# Redesigning a minibinder against an ArsR family regulator

The target was an ArsR family transcriptional regulator from Dissulfuribacter thermophilus.

Target sequence: MTIKIDFDPKVFDEHAEVCKVLANPKRLMILYLLSGGDKSVSEIAQAIGVPIANASQHLAKLRNRGLVKTKKIGQTVVYSISDDRIPRACDLIRATLLDRLRSQAKLLKCIEELEPMESRQTTKK

Starting binder sequence: SDDDELDILLADFYDVVSDLLREELDDDAADEFDEKVDRYHDRTQADDNGEDGVLRFMKAYYEMGLRAFKKNDGEDIIEALAEAYRDYRRRVRS

In silico complex, binder last:
């Protein structure tokens, strides 16, 4: 019995290109912010704490791959998510990461309970 | 606002440089350029205040792109980049 891939291989090439766009913390934060509502470049830049030009750079990468779109309202350009499934996929990846970090924190707590009390007394946070 | 349109022009020029690198060289060259631009913005903290700010950033993108092409390729690609740079500068001032 041979397991087969039921997709055109070019689908995976395009999928990899999308993943490359997602592989940046600022772009992940932008997708998260836009999933909560449409925003201008300056609102995005302020929210993630970067210069407007840097936000523009990342928005260009997202727009080029069709992950976000623009609409002009008067003189203001507003960005929105093109397809909600991308931010949802990112949310699932983040949930998996958070579960792993929570498990590591539990392990570290168990290890810390084996340490001398004087070491604990000097640590507030 | 006029600042929003300047930001779009800056973003569009960035795309032109990045896409030229990807199409004419390879994905690694384009990715390296993208990372250099990202680090440039982390270091400078300059804001793109009006036309002069946008022109300063466009020049930085052009120079980073030009450097990448000079390492790897010939005259026709460098001319296409220079033509795009001149075109976008005119559009900022228009």

All structures and outcomes were computed rather than measured, so every effect on binding is a prediction.

## 1. D47->T and Y61->W

The first variant replaced binder residues D47, in a loop, and Y61, in helix 3. Their original contacts were unknown because the starting binder could not be placed reliably on the target. Once both replacements were introduced, predicted binding became far tighter, and the variant became the current lead.

W61 rested against target A53 and Q57, while T47 made no lasting contact. The larger indole ring may have covered this patch better, but neither replacement was tested alone.

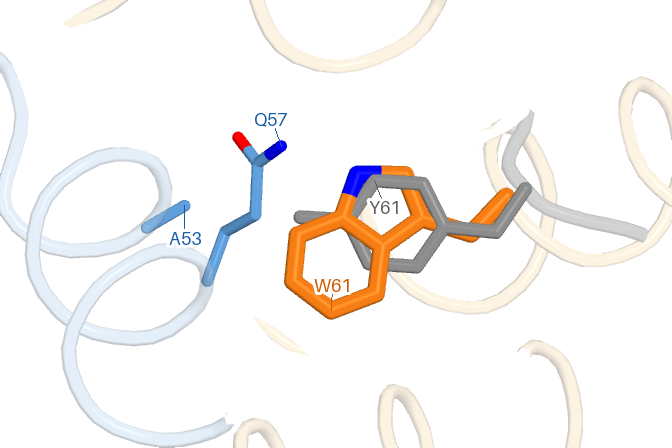
Y61->W beside target A53 and Q57, with the old side chain gray, the new one orange and target residues blue. Throughout, dashed lines are the polar contacts of just the one model drawn; the description keeps to bonds found in a majority of the models.

## 2. R22->K

Binder R22, in helix 1, lay near target K61 and R65, which shared its positive charge. The R22->K variant was a keeper, predicted to bind better, and took over as the current lead.

K22 remained close to only R65 of that pair, and binder A11 gained contact with target A60. Lysine's smaller charged group may have eased the repulsion.

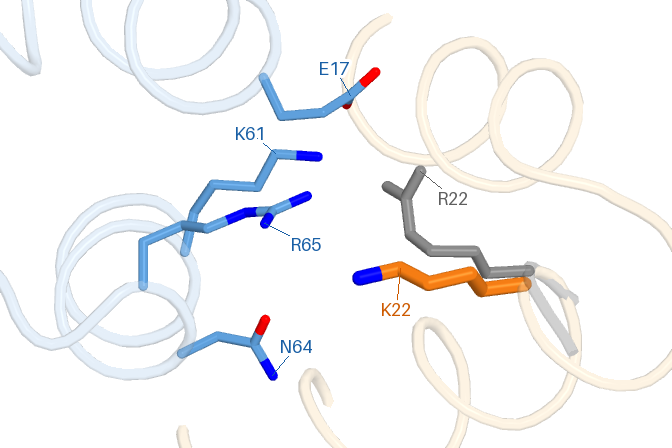
R22->K with target E17, K61, N64 and R65.

## 3. L10->F and A46->S

Binder L10, in helix 1, lay against target A53, and binder A46, in a loop, grazed target P51. As far as predicted binding went, L10->F with A46->S was beneficial, and both were carried forward.

Each new residue kept the same partner. Nearby, binder D3 gained contacts with target S42 and I52, while binder S1, E5 and I8 lost theirs with target Q75, K72 and V77, respectively. The phenyl ring may have reseated helix 1, although its contribution could not be separated from the serine's.

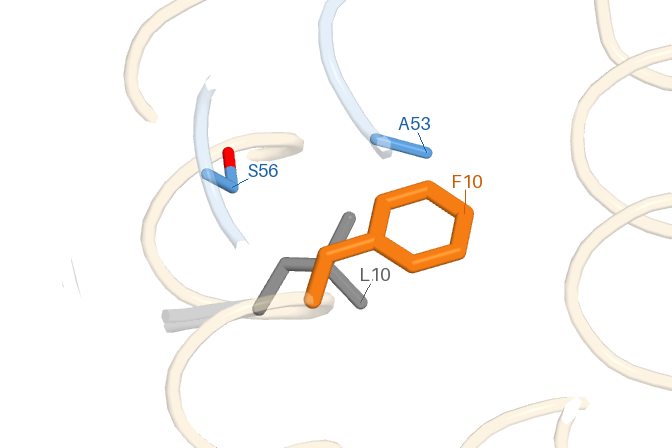
L10->F with target A53 and S56.

## 4. F57->Y

Binder F57, in helix 3, covered target P51 and A53. With F57->Y introduced, modelled binding became neither tighter nor weaker, and the current lead stood.

Y57 touched the same residues, suggesting that the ring supplied the packing and the hydroxyl added little.

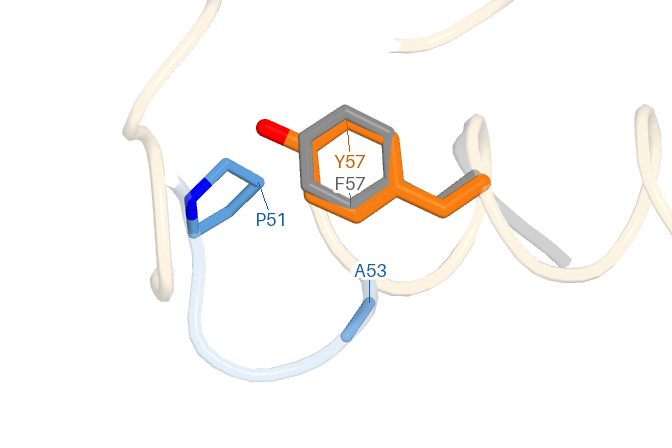
F57->Y with target P51 and A53.

## 5. I8->A and S18->E

Neither I8 nor S18, both in binder helix 1, consistently touched the target. The variant carrying I8->A and S18->E was predicted to bind worse and was dropped.

E18 formed a salt bridge with target K61 and a hydrogen bond to target N64, but binder D34 lost its own bridge to that lysine. The glutamate may have competed for a partner already in use, though trimming I8 could also have contributed.

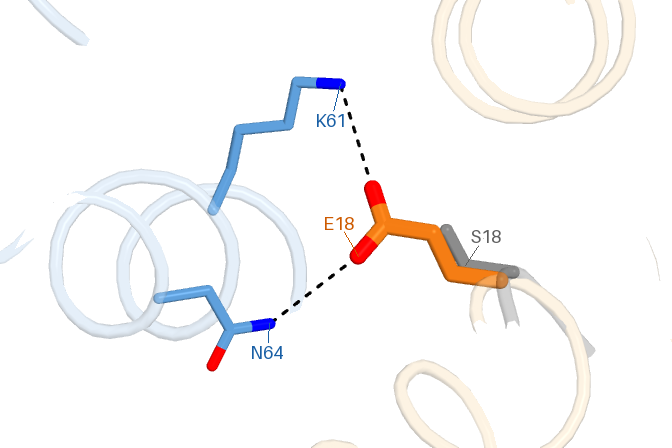
S18->E with target K61 and N64.

## 6. F13->Y and F57->Y

Binder F13, in helix 1, had no regular target partner, whereas F57 rested on target P51 and A53. For predicted binding, replacing both with tyrosine was strongly detrimental, and the pair was discarded.

Y13 stayed off the target, and Y57 touched target A53 and N54, leaving P51. Since F57->Y alone had been neutral, the cost presumably came from F13->Y or from the combination.

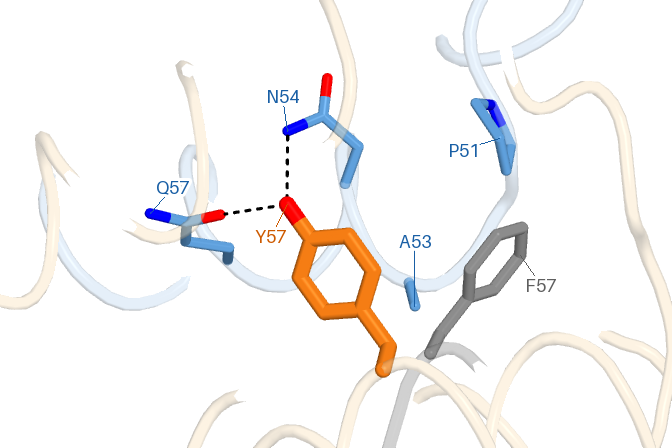
F57->Y with target P51, A53, N54 and Q57.

## 7. V17->I

Binder V17, in helix 1, made no persistent contact with the target. Once V17->I was introduced, expected affinity stayed about the same, so the current lead kept valine.

I17 also found no partner. An extra carbon on a nonpolar side chain was apparently tolerated here without adding anything to the interface.

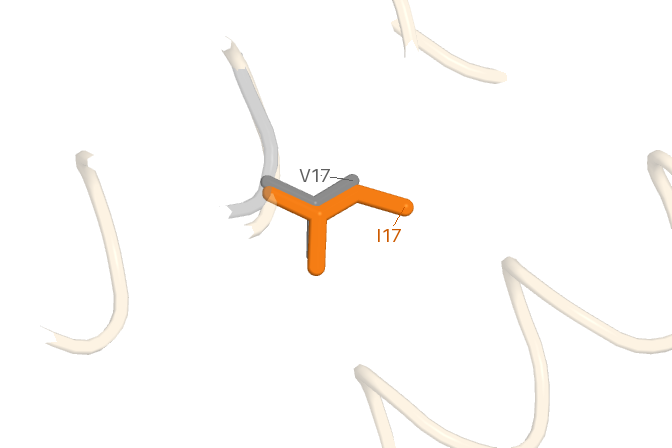
V17->I, with no target residue near enough to be drawn.

## 8. D3->A

Binder D3, early in helix 1, hydrogen-bonded to target S42 and lay against both it and target I52. The D3->A variant brought no predicted gain or loss and was not adopted.

A3 only brushed target V41, S42 and I52. The lost hydrogen bond may have been worth little, as often happens where water competes for the same groups.

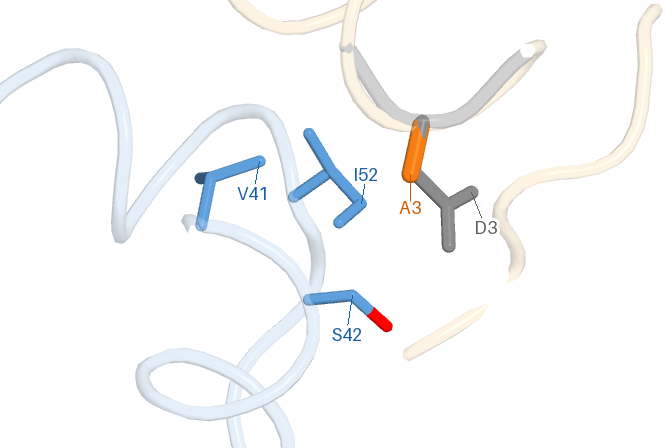
D3->A with target V41, S42 and I52.

## 9. L55->P and F69->L

Binder L55, in helix 3, and F69, in a loop, both lacked stable target contacts. As far as computed binding went, L55->P with F69->L was highly detrimental, and neither was retained.

The new residues did not engage the target either, yet helix 1 changed partners. Binder D3 left target S42 and I52, binder I8 met target V77 and Y79, and binder D12 paired with target R63. Proline lacks the backbone hydrogen bond donor that a helix uses and may have distorted the fold, although losing the F69 ring could also have mattered.

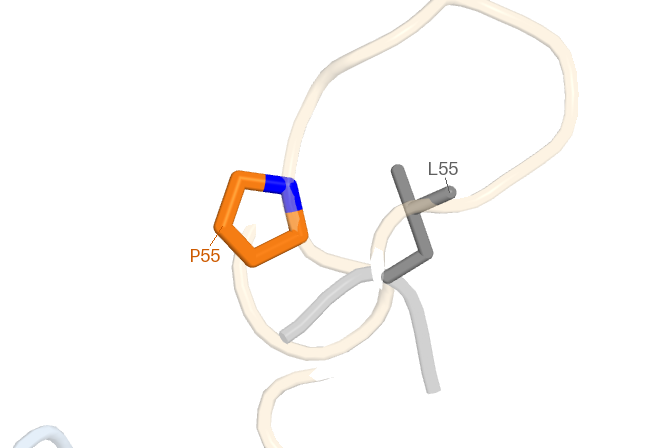
L55->P, with no target residue within drawing range.

## 10. L6->Q and D42->R

Binder L6, in helix 1, leaned on target I52, and binder D42, in helix 2, formed a salt bridge with target K26. Once L6->Q and D42->R were introduced, predicted binding became far weaker, and the variant was rejected.

It could no longer be positioned with confidence, so no new contacts could be assigned. Either replacement was a plausible cause: glutamine brought a polar group to a hydrophobic contact, and arginine put a positive charge opposite a lysine.

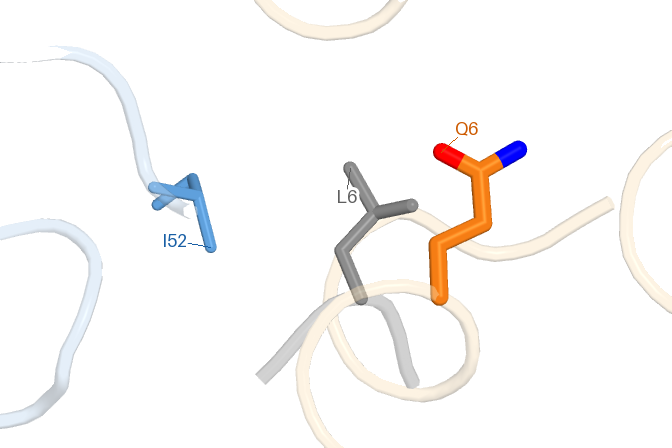
L6->Q near target I52, with the variant laid onto the earlier design's pose.

## 11. L6->Q and Y85->A

This variant combined L6->Q, at the contact with target I52, with Y85->A in binder helix 4, where tyrosine had no consistent target partner. It was one to drop, expected to bind far worse.

Again no reliable complex emerged. The shared replacement cast suspicion on the loss of L6, though L6->Q had not been isolated.

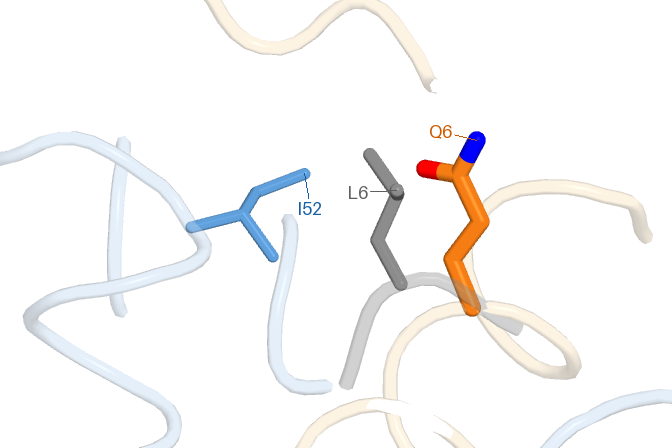
L6->Q with target I52.

## 12. Y85->A

Binder Y85, which did not steadily touch the target, was next replaced alone. In terms of predicted binding, Y85->A was detrimental, and the current lead kept tyrosine.

A85 likewise had no partner, and binder Y14 gained contact with target K61, which did not explain the decline. The large ring may have supported the binder's own fold. The loss was smaller than in variant 11, implying that L6->Q had added harm there.

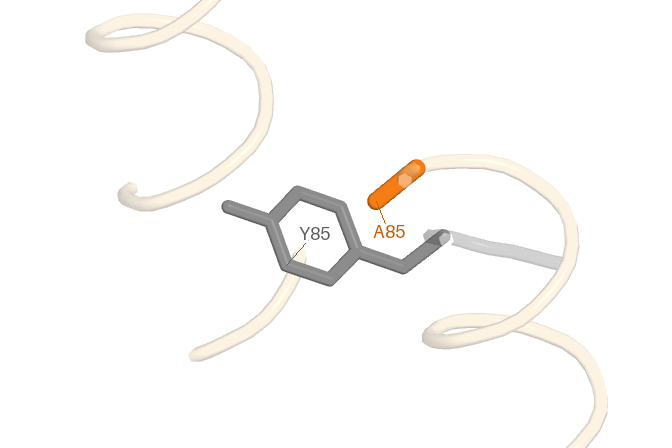
Y85->A, with the old binder laid onto the new pose and no target residue close enough to show.

## 13. V37->Q

Binder V37, in helix 2, sat against target Q57. With V37->Q in place, modelled binding became much weaker, and the replacement was set aside.

Q37 only skimmed target Q57 and K61, and the binder shifted. Its D4 moved from target V77 to T76, giving up a hydrogen bond to the V77 backbone, while its I8 and F10 reached target V77 and S56, respectively. Compact, nonpolar valine probably allowed a close fit that the longer, polar glutamine could not.

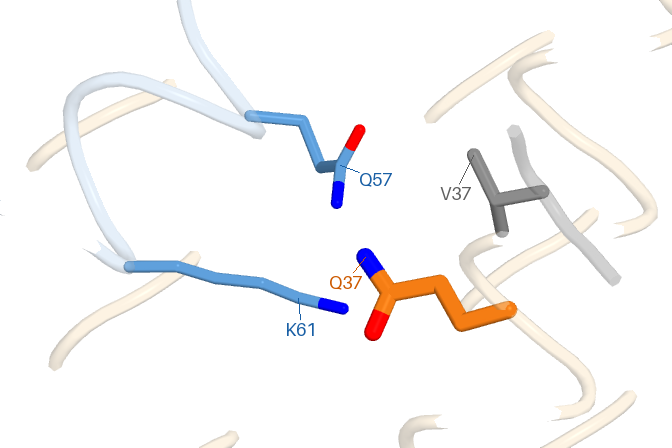
V37->Q with target Q57 and K61.

## 14. F13->Y

Binder F13, without a lasting target contact, was now replaced on its own. The F13->Y variant showed no computed gain and no loss, leaving the current lead unchanged.

Y13 did not engage the target. Each tyrosine from variant 6 was therefore tolerated singly, and that large loss appeared to require both. Perhaps the binder's packing could accommodate one added hydroxyl but not the pair.

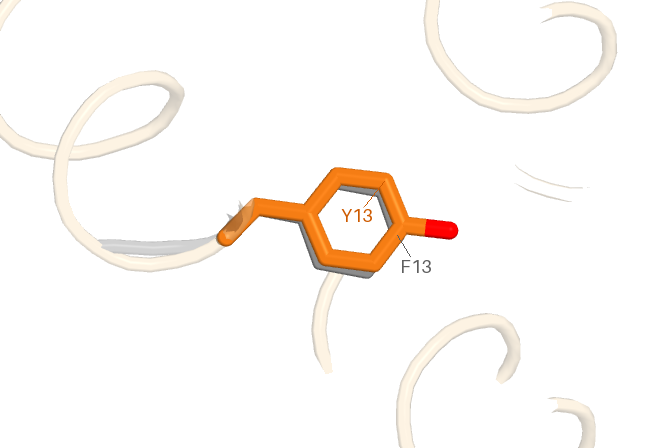
F13->Y, with no target residue close enough to appear.

## 15. F10->H

Binder F10 lay over target A53. As far as predicted binding went, F10->H was severely detrimental, so phenylalanine stayed.

H10 still touched target A53, but binder D3 lost its hydrogen bond to target S42, and binder L6 and W61 parted from target I52 and Q57, respectively. Leucine and phenylalanine had both served here in lead designs, suggesting that the position needed hydrophobic bulk that the more polar imidazole did not supply.

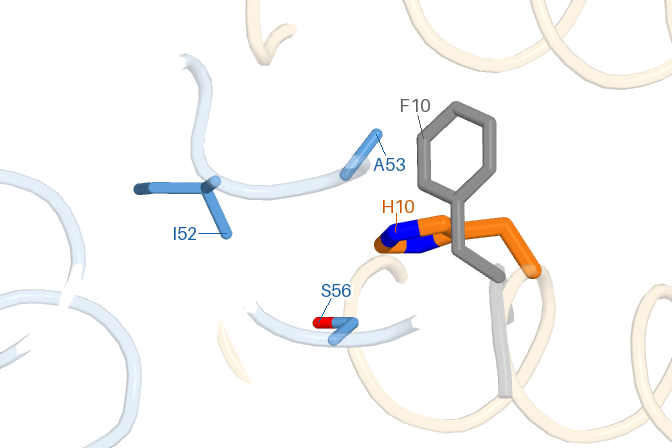
F10->H with target I52, A53 and S56.

## 16. D38->V

Binder D38, in helix 2, hydrogen-bonded to target N24, N54 and H58 and formed a salt bridge with target K26. Once D38->V was introduced, the binder was predicted to be far weaker, and the current lead was retained.

The variant had no dependable placement on the target. Valine's side chain can neither accept hydrogen bonds nor balance a charge, so it probably dismantled this polar network.

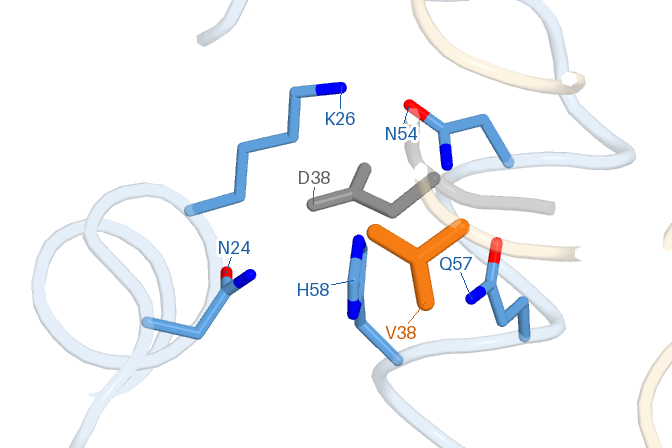
D38->V among target N24, K26, N54, Q57 and H58, with the variant laid onto the earlier design's pose.

## The final design

The best design was variant 3, which carried L10->F, R22->K, A46->S, D47->T and Y61->W. It was predicted to bind far better than the starting binder, with a confidently modelled interface.

Final binder sequence: SDDDELDILFADFYDVVSDLLKEELDDDAADEFDEKVDRYHDRTQSTDNGEDGVLRFMKAWYEMGLRAFKKNDGEDIIEALAEAYRDYRRRVRS

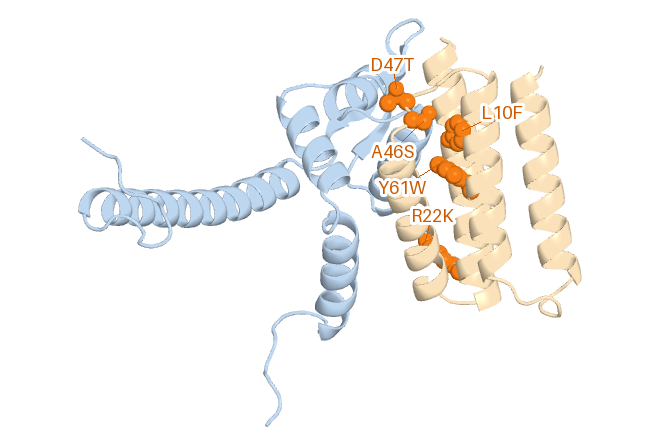
The final complex, with the target pale blue, the binder pale orange and side chains that differ from the start as orange spheres.

## What this target wanted from a binder

The predictions favored hydrophobic side chains against target P51, I52, A53 and Q57. The binder supplied aromatic rings at F10, F57 and W61, a leucine at position 6 and a compact valine at 37. Polar replacements at 10 and 37 were very costly, and the same was probably true at 6.

They also favored acidic side chains facing the target's basic and polar residues, most clearly binder D38 among target N24, K26, N54 and H58. Binder D42 also paired with target K26, D34 with target R27 and K61, and D15 with target R63, while binder D4 and D7 hydrogen-bonded to the target strand carrying V77 and Y79. These supporting contacts were not tested individually. At binder position 22, near target R65, lysine was preferred to arginine.

The predictions argued against removing the binder's Y85 ring or placing tyrosines at both 13 and 57. With less certainty, they also disfavored a proline in helix 3 and an added acid that competed with binder D34 for target K61.